User: The target is a WYL domain-containing protein from Pseudomonadota. Its site mixes exposed aromatic rings, strand backbone and charged side chains. How can a 90-residue minibinder cover the greasy parts without leaving polar groups unpaired?

Target: MNARRKIRLAYQDGSGSTSQRVVRPLGCFFWGQVWTLAAWCELRNDFRSFRIDRISSVNVLDAPIKNEPDKSLAQFLRKAGAPHL

Starting binder: QIYLSEKEREKIYKNMDEFMADPIDLPKEKLPSKKKFRAFIKKSRKIILKLAKIYGVKVEEKELYDPEEQYKKYKKKKNFLFGMVPLENQ

Backbone model:
Amino acid sequence: MNARRKIRLAYQDGSGSTSQRVVRPLGCFFWGQVWTLAAWCELRNDFRSFRIDRISSVNVLDAPIKNEPDKSLAQFLRKAGAPHL
Amino acid sequence: QIYLSEKEREKIYKNMDEFMADPIDLPKEKLPSKKKFRAFIKKSRKIILKLAKIYGVKVEEKELYDPEEQYKKYKKKKNFLFGMVPLENQ
């Protein structure tokens, strides 16, 4: 089994400012109008979600993702009140 | 594909909105033009397919929603199709 790798995403926020984010992607969610990417954000040491239509690029990094349950999709869903998803 | 009631979607969305990198005004955002809505969906599908390929996740294109059909459903009904593409094992 190949180790899952972190990504760097280029993100343009609602104000037009651009930034780079190193994240562990967890899942994509559709809310009826837009898709969002839920991820663990390394810099913020917390979960973050990004509008996918605001992501301009995705680059795979040579940085493996450790199996850390507190930073998992399951934990994200639990915090969101949707562990059944 | 999962269909959520308006109440269920709002509850889950509120909790997930706490994690947004910047505010999104869903469902408070004014309805975008049909053209802008298509562009949102098309761009998102491209990125999702790339992410799925990176992480070895199979995704059927019907799960990424046809922009024209989603726009019509948005205009007609309050029940929204909720979609989820996991990028890791649960």
């Amino acid at each position: 089994m190949n180790a899952r790798r972190k990504i760097r995403l280029a993100y343009q926020d609602g104000s037009g400012s651009t930034s780079q984010r190193v994240v562990r992607p967890l899942g994509c969610f559709f809310w009826g109008q837009v898709w969002t990417l839920a991820a663990w954000c390394e810099l913020r040491n917390d979960f973050r979600s990004f509008r996918i239509d605001r992501i301009s690029s995705v680059n795979v990094l040579d940085a493996p993702i450790k199996n850390e349950p507190d930073k998992s999709l399951a934990q994200f869903l639990r915090k969101a009140g949707a562990p059944h998803l | 594909q999962i269909y959520l009631s308006e109440k269920e979607r709002e509850k889950i969305y509120k909790n997930m909105d706490e994690f947004m990198a910047d505010p999104i005004d869903l469902p408070k955002e004014k309805l975008p033009s049909k053209k802008k809505f298509r562009a949102f969906i098309k761009k998102s599908r491209k990125i999702i397919l790339k992410l799925a390929k990176i992480y070895g996740v199979k995704v059927e294109e019907k799960e990424l929603y046809d922009p024209e059909e989603q726009y019509k459903k948005y205009k007609k009904k309050k029940n929204f199709l909720f979609g989820m593409v996991p990028l890791e094992n649960q």

Advisor: It has to match both shape and hydrogen bonding, and each change to the binder tests that match. All structures and binding outcomes here are predictions, with no measured affinities behind them.

User: What does D22E + F40R do in the first round?

Advisor: The pair is predicted to bind more tightly and becomes the current lead. In a binder loop, D22 bonds to target Y11, G14 and R54, whereas E22 finds no steady partner. In helix 2, R40 keeps the phenylalanine's packing on target D53, adds V34 and hydrogen-bonds to Q33, despite lying near the target's positive R51. That bond may contribute, but the two changes cannot be separated.

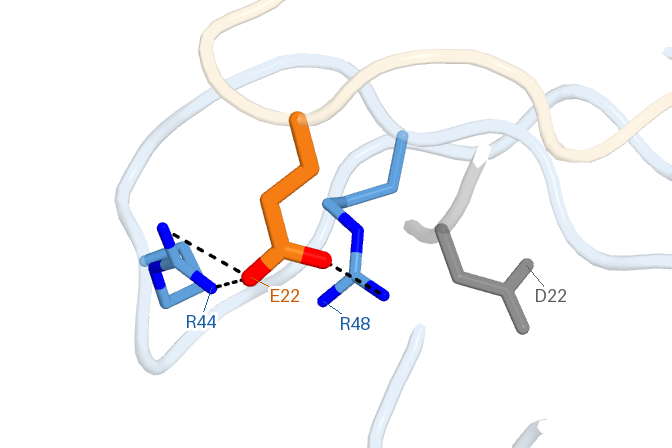
D22E near target R44 and R48, with the old binder laid onto the new pose, the old side chain gray, the new one orange and target residues blue. These views use one predicted model apiece and draw its polar contacts as dashes; only those that persist from model to model count as bonds in the text.

User: Building on that, what about L64R + L87K?

Advisor: This scores far below the current lead and is dropped. Both loop leucines lose their seats: R64 only grazes target W35, and K87 gives up packing on target P25, L26 and G27, plus backbone bonds to R4 and L26. Charged side chains probably suit these nonpolar spots poorly.

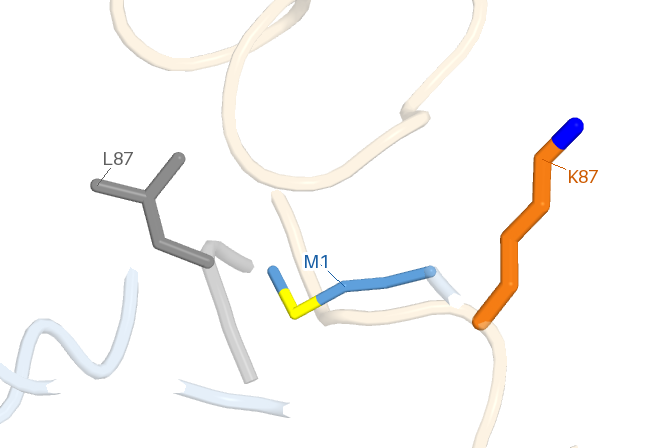
L87K and target M1, with the old binder overlaid on the new pose.

User: And I2M + V85I?

Advisor: Predicted binding is about the same, so the current lead stays. Near the binder's N-terminus, M2 reaches beyond target L85 to L73, A74 and L77, without evident benefit. In the binder's strand, I85 preserves valine's backbone bond to target C28 and its packing on W35.

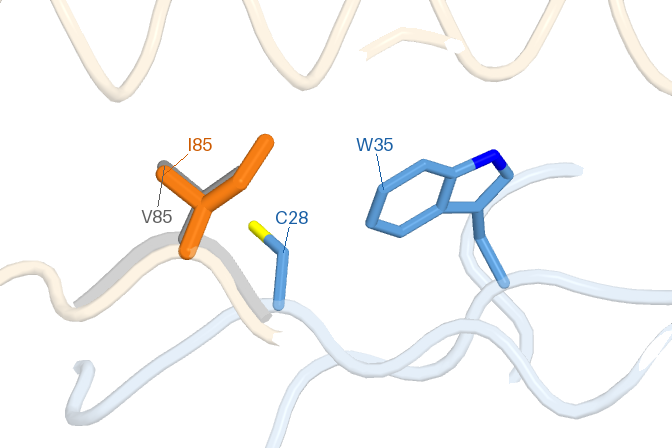
V85I beside target C28 and W35.

User: How does K50F + Y55W fare in helix 2?

Advisor: It is less likely to bind, by the model, and is set aside. F50 packs on target V58 and V60 but cannot make lysine's hydrogen bond to the V58 backbone. W55 shifts toward target G27 and C28, losing tyrosine's bond to the R5 backbone and its packing on R4 and I7. The new packing seemingly cannot repay those losses.

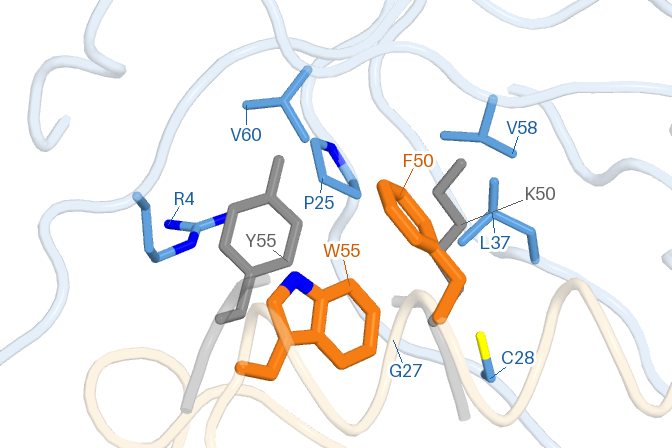
Y55W and K50F among target R4, P25, G27, C28, L37, V58 and V60.

User: What happens with F19D + M20I?

Advisor: They are expected to hurt and are not kept. At the end of helix 1, F19 nestles against target F47, F76, K79 and A80, while D19 holds none of them. In the following loop, residue 20 moves from target S49 to Y11. Replacing a ring with a carboxylate in an aromatic cluster is a plausible cost.

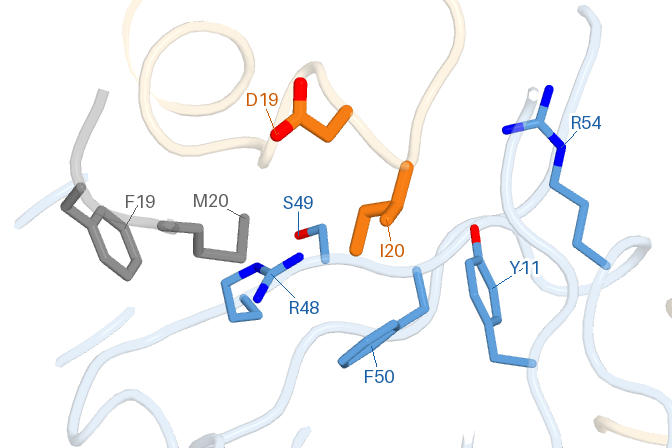
M20I and F19D near target Y11, R48, S49, F50 and R54, with the old binder overlaid on the new pose.

User: Does M16W + P27T make a difference?

Advisor: It scores level with the current lead, which remains. In helix 1, W16 still touches target W31 but trades F76 and A80 for T36, perhaps an even exchange. The loop proline only brushes target Q33, so T27 loses little by having no steady contact.

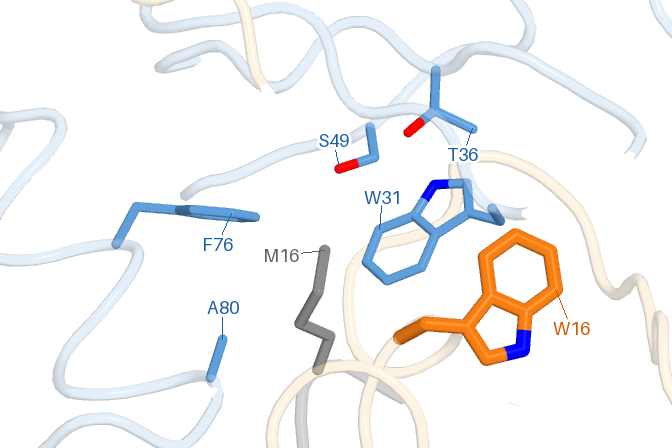
M16W among target W31, T36, S49, F76 and A80.

User: What about I24Y + E88D, both in loops?

Advisor: This design scores above the current lead and replaces it. The shorter D88 keeps the salt bridge to target R4 and the bond to the L73 backbone, and it gives up S72 for packing and a backbone bond with L26. Y24 has no steady contact, where isoleucine grazed target T36. Nearby, however, binder E22 now pairs with target R21, and binder D25 engages target Y11 and R51. Either loop could be responsible.

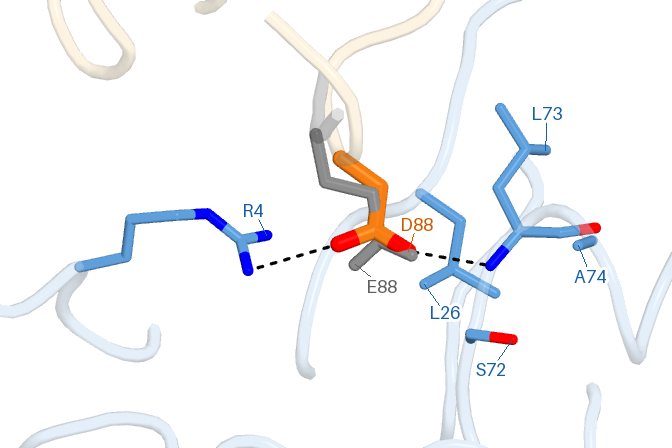
E88D with target R4, L26, S72, L73 and A74.

User: From there, what does F19Y + M20D give?

Advisor: It is predicted to bind much more weakly and is discarded. Y19 leaves the pocket around target F47 and F76 and loses the backbone bond to S49. D20 abandons methionine's packing on target T36 and S49 for Y11, F50 and a salt bridge with R21. The segment appears to be pulled out of place, though this round cannot say by which change.

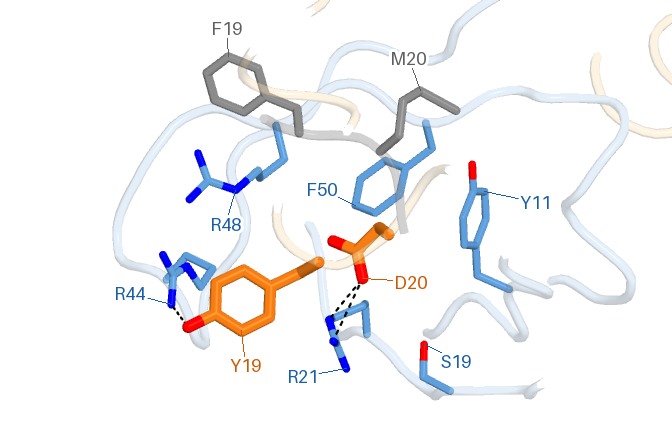
F19Y and M20D near target Y11, S19, R21, R44, R48 and F50, with the old binder overlaid on the new pose.

User: And F19Y + F37Y?

Advisor: The model finds it about as likely to bind, so the current lead stands. Here Y19 retains target F47, F76 and A80 and the S49 backbone bond. In helix 2, Y37 rests on target Q33 as phenylalanine does. Since tyrosine can fit at 19, the previous loss probably comes from M20D or that particular combination.

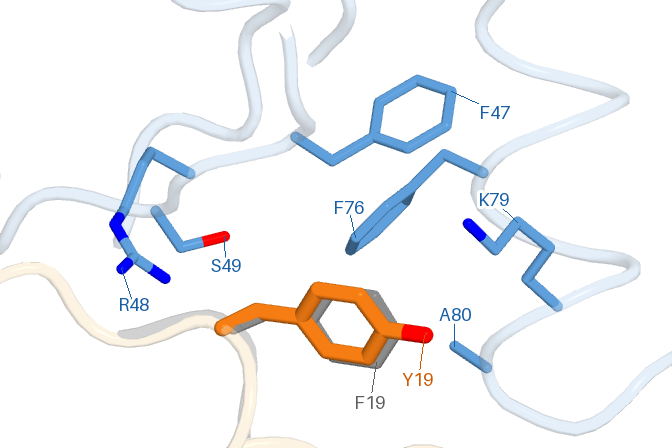
F19Y among target F47, R48, S49, F76, K79 and A80.

User: What if the pair is F19Y + Q70L?

Advisor: Predicted binding is essentially unchanged, and neither is adopted. Y19 sits in the same pocket. In helix 3, L70 packs on target F30 just as glutamine does, so a greasier side chain brings no apparent advantage.

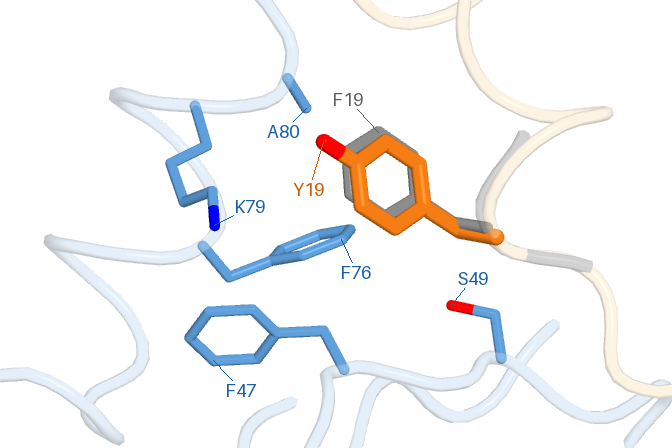
F19Y against target F47, S49, F76, K79 and A80.

User: How about I2Y + N15W?

Advisor: That combination is expected to hurt, leaving the current lead in place. Y2 loses isoleucine's hold on target L73, L77 and L85. In helix 1, W15 covers target F76, K79 and A80 but forfeits asparagine's hydrogen bond to the A80 backbone. Binder E8, K11 and I12 also lose contacts, suggesting that the added bulk disturbs the helix.

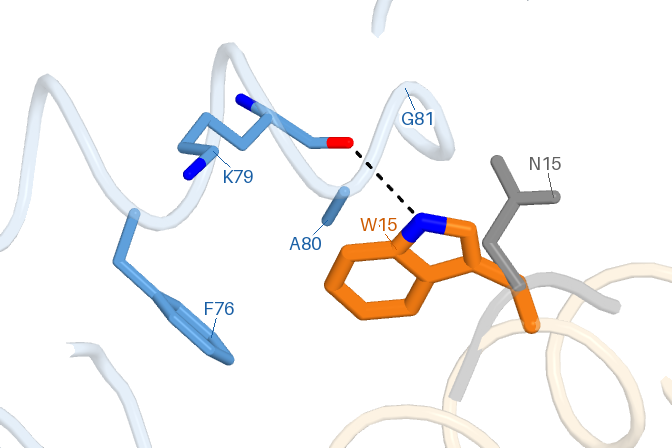
N15W beside target F76, K79, A80 and G81.

User: What comes of E29D + Y55I?

Advisor: It scores below the current lead and is not carried forward. Either acid at loop position 29 merely skims target Q33. I55 keeps only target P25, losing R4, I7 and the R5 backbone bond. Tryptophan loses the same three, which suggests that tyrosine's shape and hydroxyl suit this spot. Binder I2 also loses its packing, clouding the attribution.

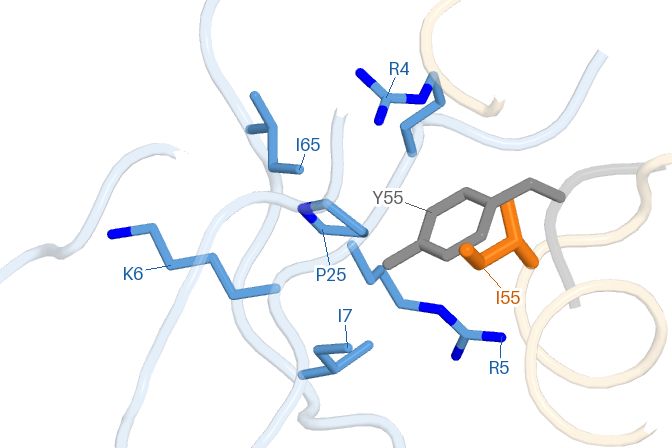
Y55I near target R4, R5, K6, I7, P25 and I65.

User: And N15L + V85L?

Advisor: Weaker binding is predicted, so both are dropped. L15 touches target A80 and G81 but, like tryptophan, lacks the hydrogen bond to A80. Binder L85 keeps its backbone bond to target C28 yet loses W35, which valine and isoleucine both reach. Their branching near the backbone may fit this strand better.

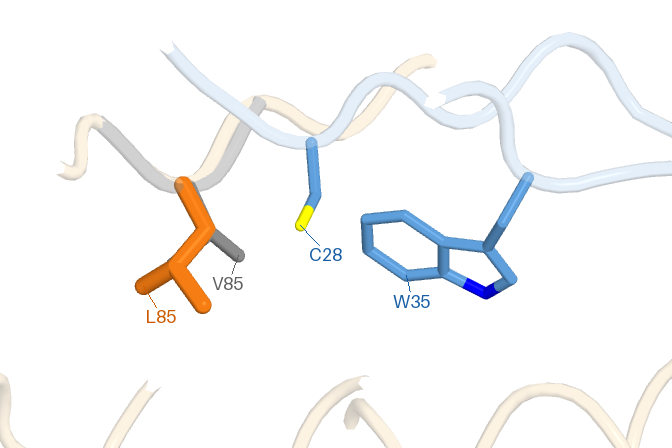
V85L with target C28 and W35.

User: What is the effect of P32V + L51A?

Advisor: The pair scores about even, and the current lead is retained. In a loop, V32 replaces proline's packing on target Q33 with a backbone hydrogen bond. In helix 2, A51 no longer reaches target L37. That contact may be dispensable, or the new bond may offset it.

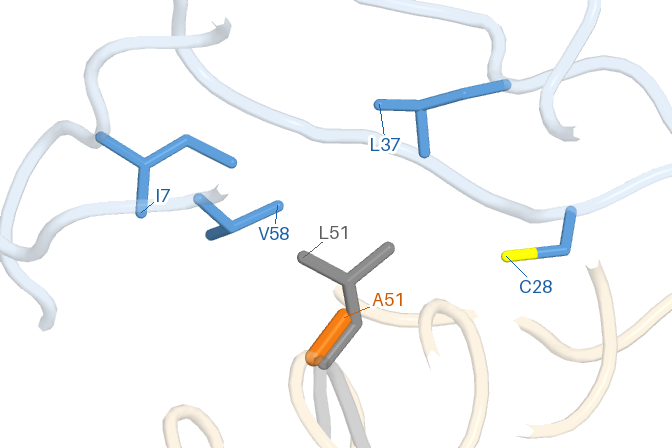
L51A near target I7, C28, L37 and V58.

User: What about P27Y + M84L?

Advisor: They are expected neither to help nor to hurt, and are not taken up. Y27 loses the loop proline's contacts with target Q33 and V34. In the strand, L84 packs on target F29 as methionine does, so either nonpolar side chain seems adequate.

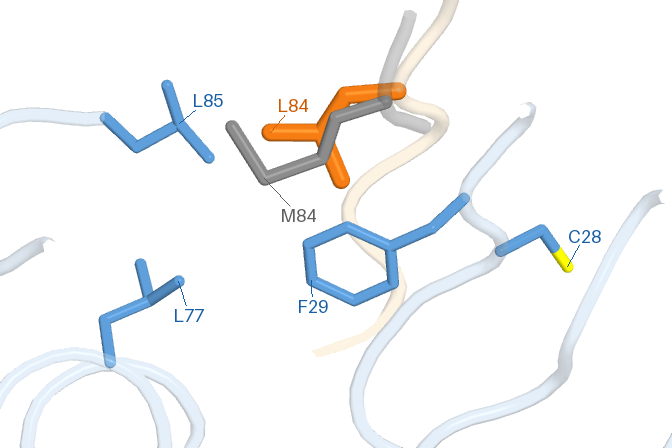
M84L among target C28, F29, L77 and L85.

User: How does F19Y + R40W compare?

Advisor: It is predicted to bind about as tightly, so the current lead holds. Y19 again fills its pocket. W40 packs on target Q33, V34 and D53, losing arginine's hydrogen bond but also its possible repulsion with target R51. Position 40 therefore does not seem to need a positive charge.

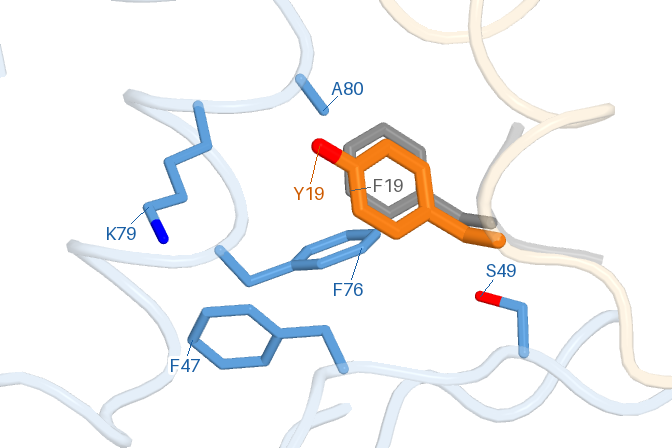
F19Y with target F47, S49, F76, K79 and A80.

User: And F37W + L51W in helix 2?

Advisor: By the model, this design is less likely to bind, and it is set aside. W37 moves from target Q33 to F30 and G32. W51 extends beyond target L37 to I7, C28, I52, I55 and V58, while binder I47 and K50 lose contacts along that same stretch. The large ring may be crowding out its neighbors.

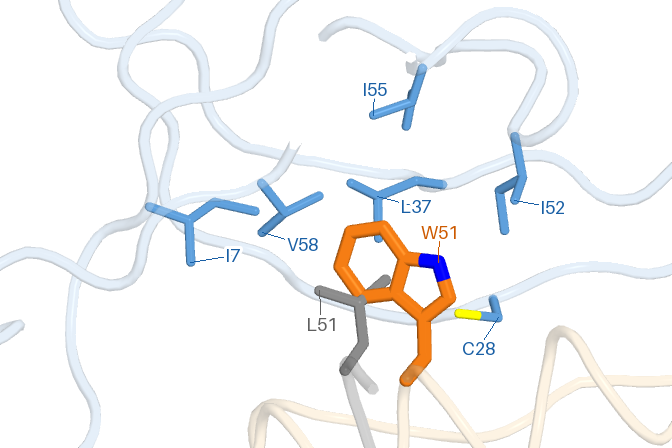
L51W among target I7, C28, L37, I52, I55 and V58.

User: What does L81Y + F82I do?

Advisor: It scores below the current lead and goes no further. Just before the binder's strand, Y81 swaps leucine's packing on target F29 and W31 for F30. In the strand, I82 keeps only target W31, losing G32 and both the packing and backbone bond with F30. The fit against this aromatic stretch probably loosens.

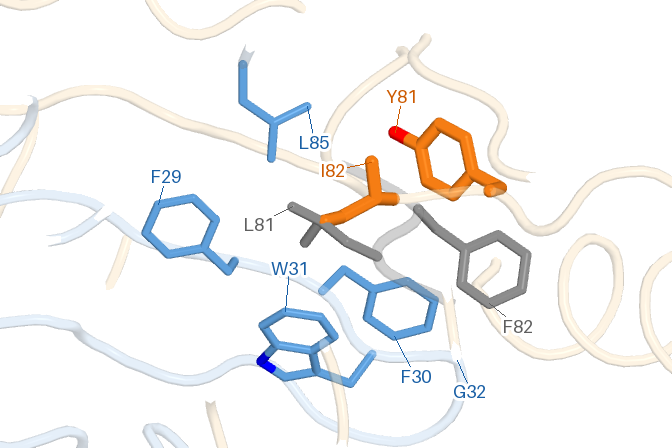
F82I and L81Y near target F29, F30, W31, G32 and L85.

User: And K11T + L81I?

Advisor: These are predicted to bind more weakly and are not kept. In helix 1, the shorter T11 loses lysine's contact with target G81. I81 only brushes target F30 and G32. Like tyrosine, it lets go of F29 and W31, hinting that leucine's shape matters, although neither replacement appears alone.

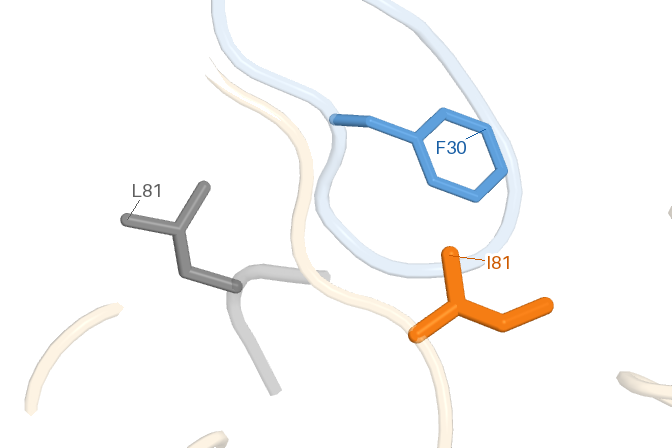
L81I and target F30, with the old binder overlaid on the new pose.

User: Which design is best overall?

Advisor: The one from round seven, carrying D22E + I24Y + F40R + E88D. It is predicted to bind more tightly than the starting binder, and the model is confident in its interface.

Final binder: QIYLSEKEREKIYKNMDEFMAEPYDLPKEKLPSKKKFRARIKKSRKIILKLAKIYGVKVEEKELYDPEEQYKKYKKKKNFLFGMVPLDNQ

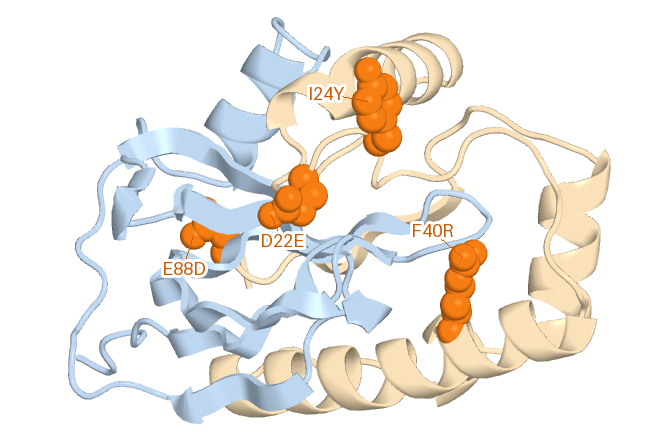
The whole final complex, with the target pale blue, the binder pale orange and side chains that differ from the start as orange spheres.

User: So what does this target want from a binder?

Advisor: Changes come in pairs, so preferences at single positions are inferences. The predictions favor phenylalanine or tyrosine at binder position 19, against target F47 and F76, followed by methionine at 20. Along target residues 26 to 35, they favor backbone pairing supported by nonpolar side chains: binder L81, F82, valine or isoleucine at 85, and L87, with L64 nearby.

They also favor specific polar contacts: binder N15, K50 and Y55 bonding to the backbone of target A80, V58 and R5, and binder D88 pairing with target R4. Binder positions 16, 27, 37, 40, 70 and 84 look more tolerant.

The predictions weigh against charges at binder positions 19, 20, 64 and 87, against bulky rings at 2, 15 and 51, and against trading a hydrogen bond to the target's backbone for more greasy contact.